Side-chain replacements in a minibinder against a HicB-like antitoxin

A phenylalanine on one of the target's helices offered its ring to the binder, beside a patch of strands rich in small side chains. The target was a bacterial protein containing a HicB-like antitoxin domain, and the binder was an 83-residue minibinder. All structures and outcomes here were computed, with no measured affinity behind them.

Target sequence: MHQYVGLIHKEAGSHFGVSFPDFPGVVTAGATVDEARDLAEEALAFHVEGMIKDGKAVPLPTKLEQIRADPAHPVWSAILVPLKIN

Starting binder sequence: SEELKRKIEENLERLEEEVGKSPIELWEEHSKLARLARKAGASPTAFSLIEDLGRVVQSGAGPNFKERRQEIIKEIREELKKE

The two are predicted to dock like this:
């Protein structure tokens, strides 16, 4: 079971975003960290299932230590998101 | 399905009108679009376009950010009409 790094971004109020360094363009957001995490898990699975259906290679997880900071999008926290597909 | 199509169009309009939206607010609207499209049974082509929109929204600013977003939204609308 692969786990991918999800980067949590926080804005003022109840705005938490999650991005995936291994999957550009896969983003989610929620009013709480838990909601954003749950939505990120769902989005990851859906995206990867689509990649497999399209015959695309799924990248191996990049380790958190190898992920470079983006000053335009400061990271508040990082999580490991399990890829749950059948 | 008519309800989902209406919600999808409303969501696309919000993604076109970015005035006053923060990056994470745009991410939220894109995430809602993806969920609505799943419920509506959108084609793999439509999901590929939604992914393209996600990459534009994630990158944020740029001299042609609004134009790029609007072009992809137009393509999404056209693809969803086929369904």
């Amino acid at each position: 079971m692969h786990q991918y790094v999800g980067l949590i971004h926080k804005e003022a109020g109840s705005h938490f975003g999650v991005s995936f360094p291994d999957f550009p363009g896969v983003v989610t957001a929620g009013a709480t960290v838990d909601e954003a995490r749950d939505l990120a898990e769902e989005a990851l699975a859906f995206h990867v299932e689509g990649m497999i259906k399209d015959g695309k290679a799924v990248p191996l997880p990049t380790k958190l230590e190898q992920i470079r900071a983006d000053p335009a999008h400061p990271v508040w926290s990082a999580i490991l998101v399990p890829l749950k597909i059948n | 399905s008519e309800e989902l199509k209406r919600k999808i169009e409303e969501n696309l309009e919000r993604l076109e009108e970015e005035v006053g939206k923060s990056p994470i607010e745009l991410w939220e609207e894109h995430s809602k679009l993806a969920r609505l499209a799943r419920k509506a049974g959108a084609s793999p082509t439509a999901f590929s376009l939604i992914e393209d929109l996600g990459r534009v929204v994630q990158s944020g600013a740029g001299p042609n950010f609004k134009e790029r977003r609007q072009e992809i939204i137009k393509e999404i609308r056209e693809e969803l009409k086929k369904e």

In the starting model, the binder's second helix lay across the target's strands and reached that phenylalanine, F46. Its third helix met the same ring and the target loop at P24 and G25. Each trial altered the reference, meaning the best design up to that point, and was compared with it. Replacements always refer to the binder.

Trial 1. W27Y, G54A and Q58S were made together. On the second helix, W27 had rested against target H9, G17, V18, S19 and V27. On the third, G54 had grazed target G25, while Q58 hydrogen-bonded to that residue's backbone and touched target V27. Probably, the replacements left the binder holding the target far less tightly. No reliable binding arrangement emerged. Serine may have been too short for the backbone bond, and tyrosine's hydroxyl may have suited the strands poorly.

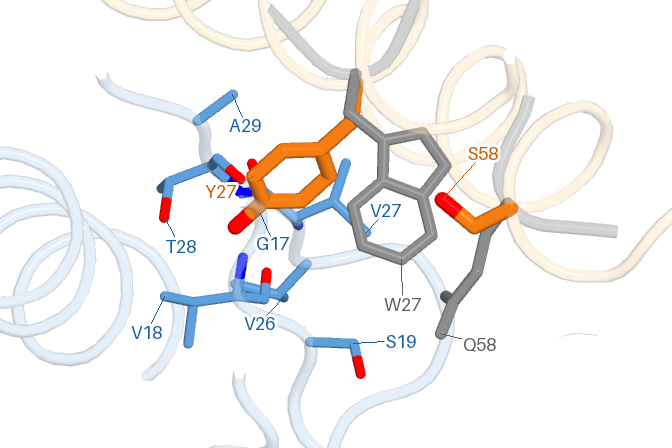
W27Y and Q58S overlaid on the reference pose near target S19 and V27, with old side chains gray, new ones orange and target residues blue. Only one of the repeated predictions is pictured each time, with dashes for its possible hydrogen bonds; the description keeps to bonds found in a majority of the models.

Trial 2. S31M, R35K and S59P replaced a serine lying against target T28, an arginine brushing target L39 and E42, and a serine just reaching target H73. Carrying these, the binder was predicted to attach far less firmly. Its placement became uncertain. Proline could have disturbed the third helix, or methionine could have crowded the strand.

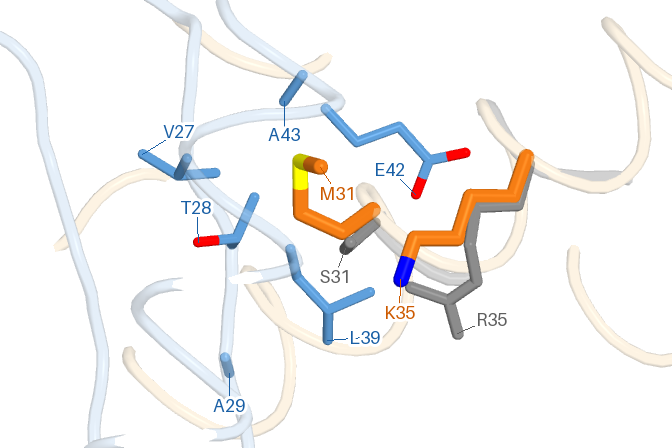
R35K and S31M overlaid on the reference pose near target T28, L39 and E42.

Trial 3. R35K was combined with E51N and Q58Y. R35 had skimmed target L39 and E42, E51 on the third helix had met target H47, and Q58 had bonded to the target's G25 backbone. With these replacements, predicted affinity fell sharply. New contacts could not be assigned with confidence, but a bulky tyrosine may have been unable to reproduce the backbone bond.

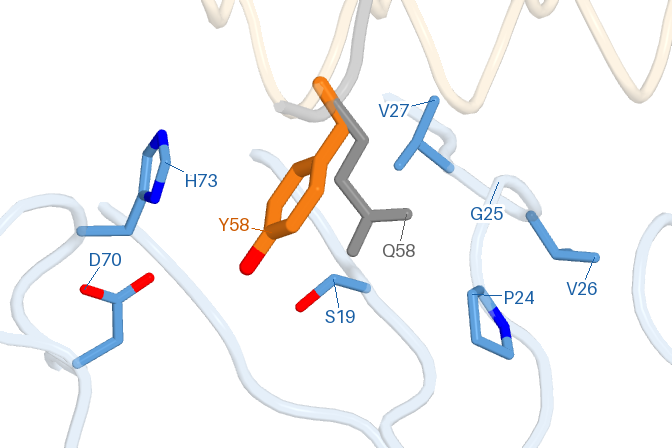
Q58Y overlaid on the reference pose near target G25 and V27.

Trial 4. S31K, R35V and E51Q altered the contact with target T28, the faint ones with target L39 and E42, and the packing against target H47. Probably, they left the binder much more loosely bound. The model settled on no dependable pose. Lysine may have needed more room than position 31 offered, and valine is generally a poor helix former.

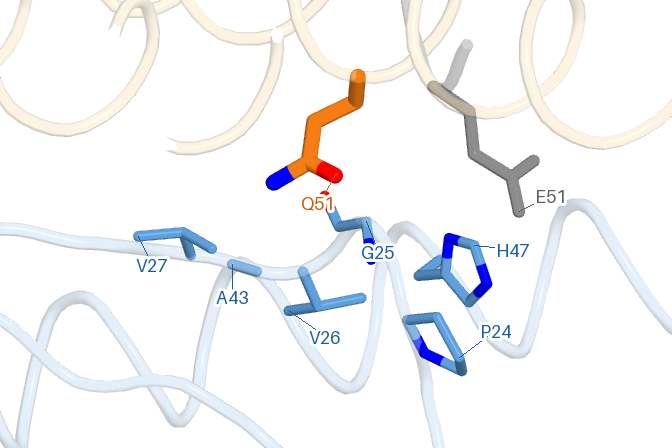
E51Q with target P24, G25 and H47.

Trial 5. E25D, R38L and Q58M came next. E25 had lain at the fringe of target E11 and H15, R38 had leaned on target F46, and Q58 had bonded to target G25. Carrying the three, the binder was expected to attach much less firmly. Its contacts were unresolved. Methionine lacks glutamine's amide, so losing the backbone hydrogen bond was one plausible cost.

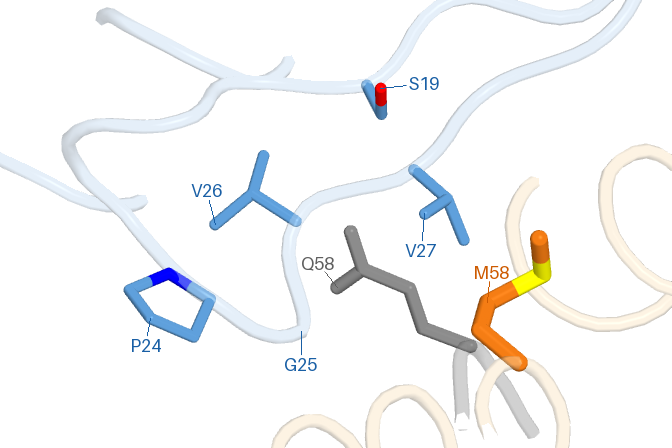
Q58M overlaid on the reference pose beside target G25, V26 and V27.

Trial 6. R38L and E51D changed residues that had packed against target F46 and H47, respectively. With this pair, computed affinity decreased, though less steeply than in the preceding trials. No trustworthy interface was obtained. Both new side chains were shorter and may have fallen short of the target helix.

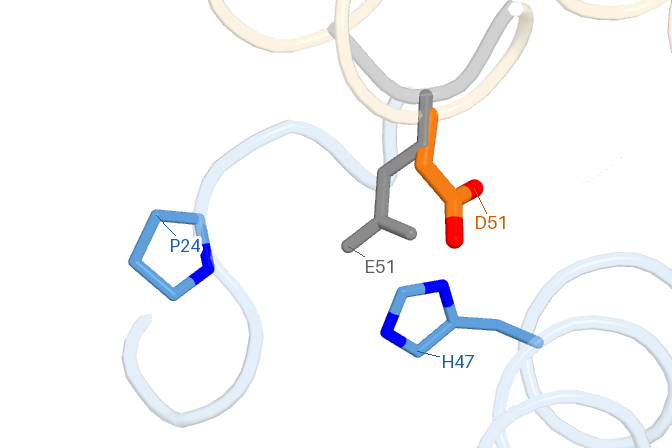
E51D with target P24 and H47.

Trial 7. E25Y, E28D and S31R all lay on the second helix. E25 had brushed target E11 and H15, E28 had touched target A29, and S31 had met target T28. Probably, the set left binding far weaker. The binder could not be placed reliably. As with methionine and lysine earlier, a long side chain at position 31 may have held the helix away from the strand.

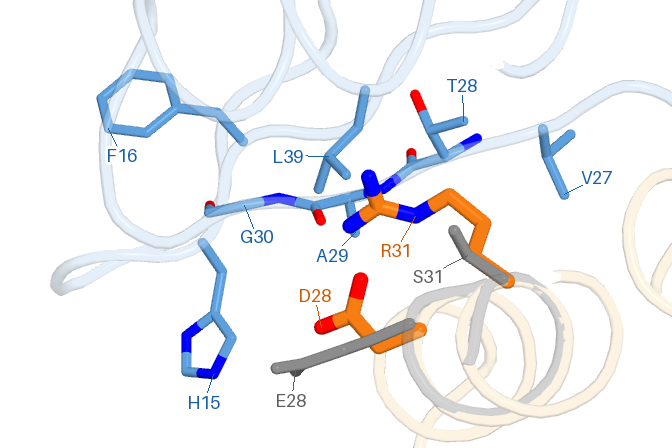
S31R and E28D overlaid on the reference pose near target H15, T28 and A29.

Trial 8. E51M and S59V put nonpolar groups where the binder had contacted target H47 and grazed target H73. Carrying both, the binder was predicted to hold on far less firmly. No clear binding geometry remained. Position 51 may have needed a polar tip, or valine may have strained the third helix; the trial did not separate these possibilities.

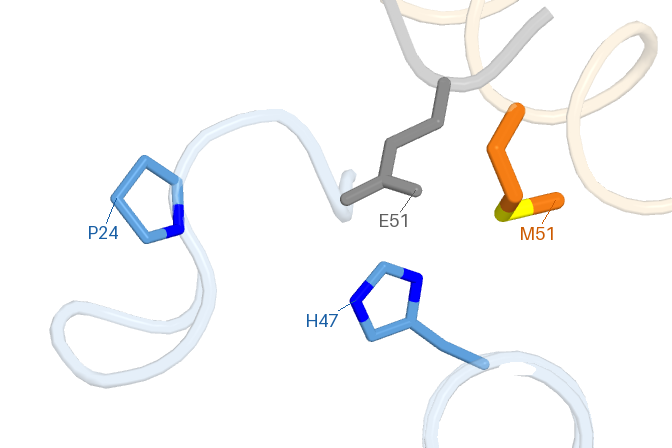
E51M with target P24 and H47.

Trial 9. I24G, W27V and Q58A shortened three side chains. I24 had packed against target H9, E11, H15 and G17, with a backbone hydrogen bond to E11. W27 had covered the strands, and Q58 had bonded to target G25. With these replacements, predicted affinity dropped steeply. The pose was indeterminate, plausibly because much nonpolar surface and a hydrogen-bonding group had been removed at once.

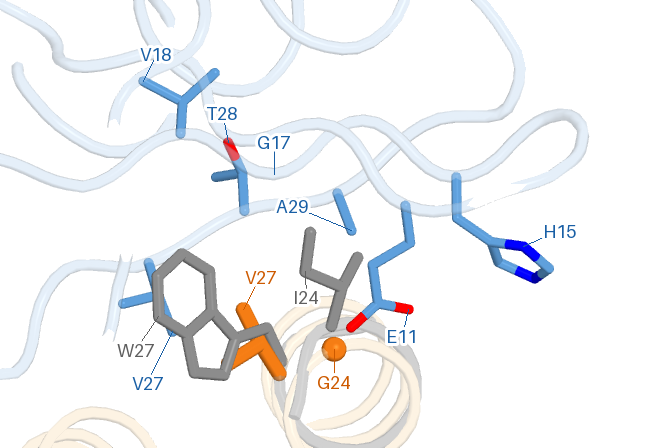
W27V and I24G overlaid on the reference pose near target E11, H15, V18 and V27.

Trial 10. S22E, R38K and E51M replaced a loop serine hydrogen-bonded to target E11 and the residues resting on target F46 and H47. Probably, they left the binder gripping far less tightly. There were no dependable new contacts to inspect. Glutamate at position 22 could have repelled target E11, although E51M was again a possible contributor.

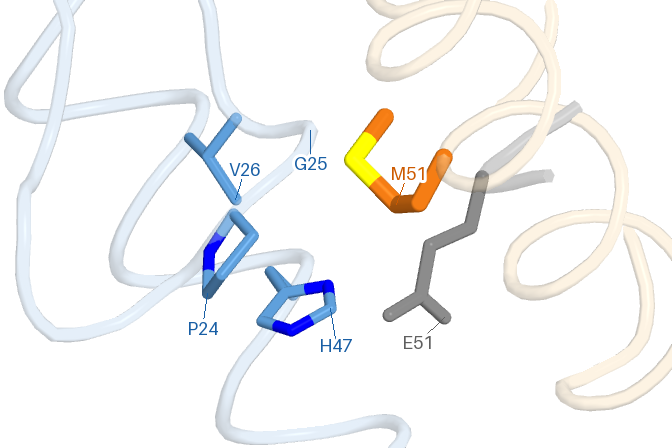
E51M with target P24, G25, V26 and H47.

Trial 11. F47H and R55E were made on the third helix, where F47 had lain against target F46 and R55 against target P24 and G25. Carrying the pair, the binder was predicted to attach more firmly, and this design became the reference. Binder H47 and E55 kept the same partners, so those contacts did not explain the gain. Histidine did preserve a flat ring against target F46, while being more polar.

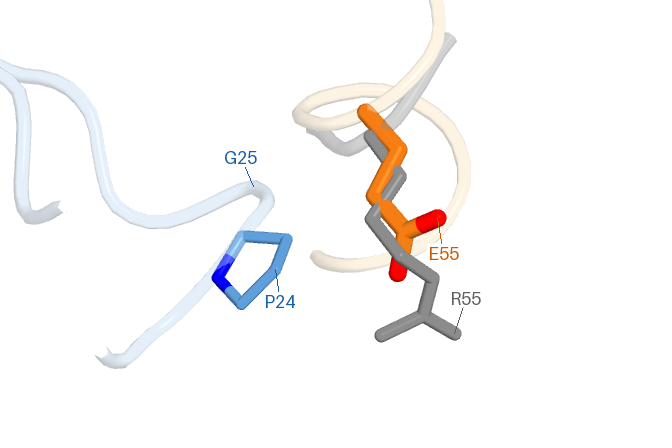
R55E with target P24 and G25.

Trial 12. R38Y, H47W and G54Q were applied to the new reference. There, R38 had packed against target E42 and F46 and formed a salt bridge with E42, binder H47 had touched target F46, and G54 had skimmed target G25. With these replacements, computed affinity decreased greatly. No convincing pose was found. Tyrosine could not keep the salt bridge, and two large rings may have crowded target F46.

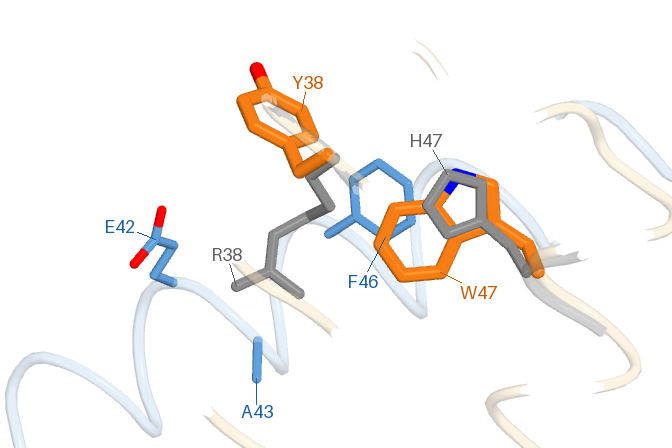
R38Y and H47W overlaid on the reference pose near target E42, A43 and F46.

Trial 13. I24K and G54H changed an isoleucine resting on target E11 and H15 and a glycine in marginal contact with target G25. Probably, they left the binder bound much less tightly. The interface was poorly defined. Lysine might have paired with target E11 but perhaps packed less well than isoleucine, and histidine may not have fitted beside the loop.

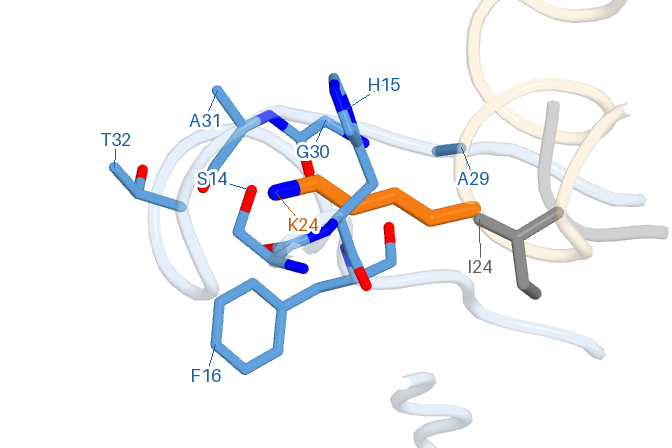
I24K overlaid on the reference pose near target S14, H15 and F16.

Trial 14. E28D, R38K and V57F were combined. E28 had hydrogen-bonded to target H15 and touched target A29, R38 had engaged target E42 and F46, and V57 had just reached target V27. Carrying these, the binder was expected to attach far less firmly. Its position was uncertain. Aspartate may have been too short for the histidine, or phenylalanine too large for the space beside the strand.

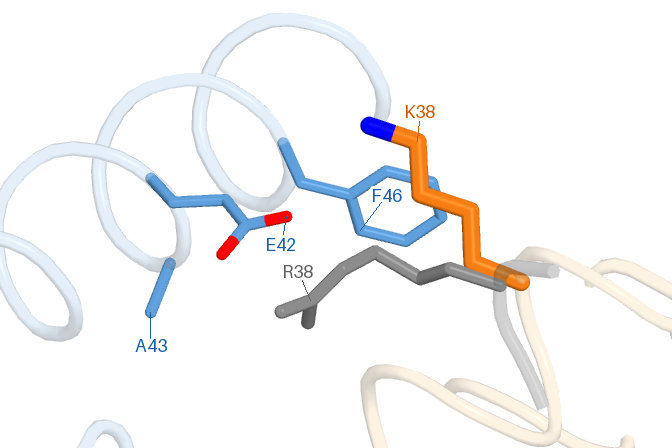
R38K overlaid on the reference pose near target E42 and F46.

Trial 15. E28R, R35Q and R38Y replaced the glutamate bonded to target H15 and two arginines salt-bridged to target E42, which had also touched target L39 and F46, respectively. With this set, predicted affinity fell a long way. No reliable contacts emerged. The charge reversal at position 28 and the loss of both salt bridges were each a plausible cause.

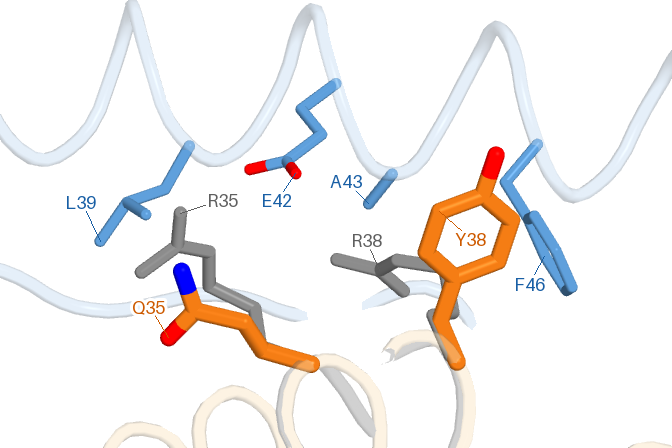
R38Y and R35Q overlaid on the reference pose near target L39, E42 and F46.

Trial 16. S31G, E51R and Q58D were made together. S31 had lain against target T28, E51 had hydrogen-bonded to target H47, and Q58 had bonded to the target's G25 backbone while touching its V27. Probably, the replacements left the binder holding the target more tightly, and all three entered the reference. R51 lay along target F46, H47 and G50 and formed a salt bridge with target D54. D58 kept the backbone bond in the model, and G31 only grazed target V27, T28 and L39. Elsewhere, binder W27 gained target T28 and binder A34 gained target F46. However, R38 lost target E42, E55 lost target P24, and E28 came near the like-charged target E35. The new salt bridge and a closer approach allowed by glycine may have outweighed these costs, though no replacement was tested alone.

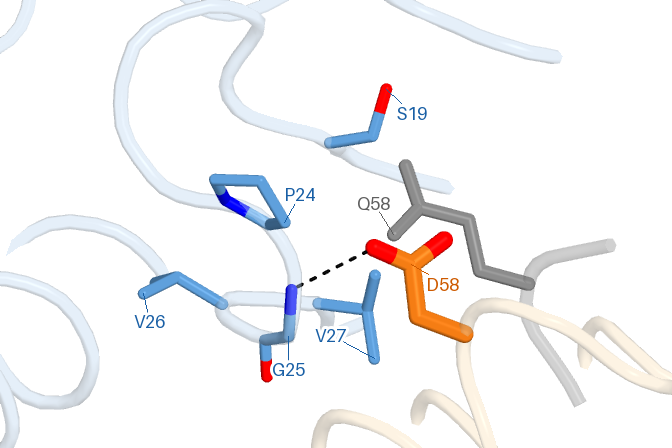
Q58D with target P24, G25 and V27.

Trial 17. W27F, R38K and A42V followed. W27 had covered target H9, G17, V18, S19, V27 and T28. R38 had touched target F46, salt-bridged to target E49 and bonded to the backbone of target K84, while A42, in a binder loop, had no steady partner. Carrying these replacements, the binder was predicted to attach more firmly, and it became the reference. F27 kept the strand contacts except target G17, K38 kept only the salt bridge, and V42 still made no lasting contact. Binder I24 gained target H9 and K10, binder H30 gained target V27, and R51 lost target F46. The smaller ring may have let its neighbors settle closer, although the credit could not be divided. R38K had also appeared in trials 10 and 14, which suggested that its companions or the earlier background accounted for those losses.

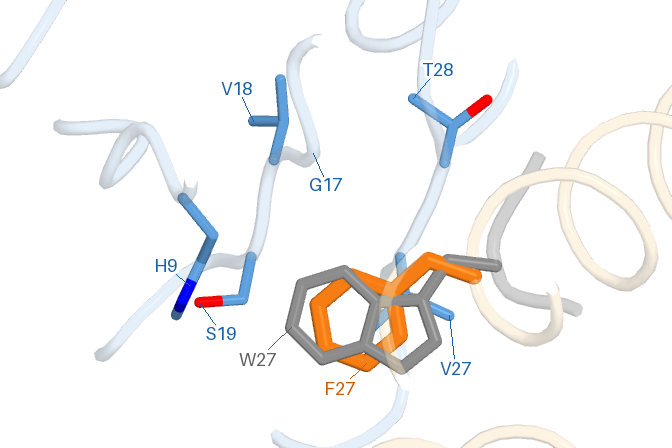
W27F with target H9, V18, S19, V27 and T28.

The design from trial 17 was the best overall, with a confidently modelled interface and far better predicted binding than the start. It carried W27F, S31G, R38K, A42V, F47H, E51R, R55E and Q58D.

Final binder sequence: SEELKRKIEENLERLEEEVGKSPIELFEEHGKLARLAKKAGVSPTAHSLIRDLGEVVDSGAGPNFKERRQEIIKEIREELKKE

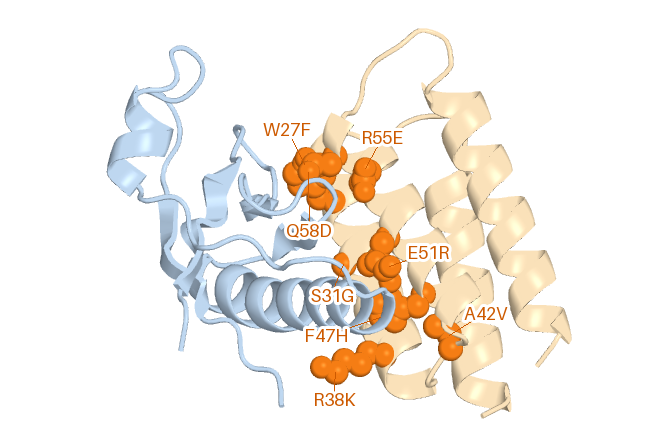
The whole final complex, with the target pale blue, the binder pale orange and side chains that differ from the start shown as orange spheres.

Because replacements always came in groups, the preferences at single positions remained inferences. Against the target's strands, the predictions favored a hydrophobic aromatic ring at binder position 27, supported by isoleucine at 24, histidine at 30, a very small residue at 31 and a glutamate at 28 that reached target H15. Around target F46, they favored a compact cradle of binder A34, A37, H47 and I50. The acidic residues on that target helix were matched by long, positive side chains: binder R35 with target E42, K38 with E49, and R51 with D54. At the target's G25 loop, the models favored a hydrogen-bonding aspartate or glutamine at position 58, with binder E55 alongside. The predictions disfavored combinations that put bulk at 31, 54 or 57, stripped the packing at 24 and 27, shortened or reversed the acid at 28, removed the positive charge at 38, placed an acid at 22 beside target E11, or introduced a poor helix former at 59.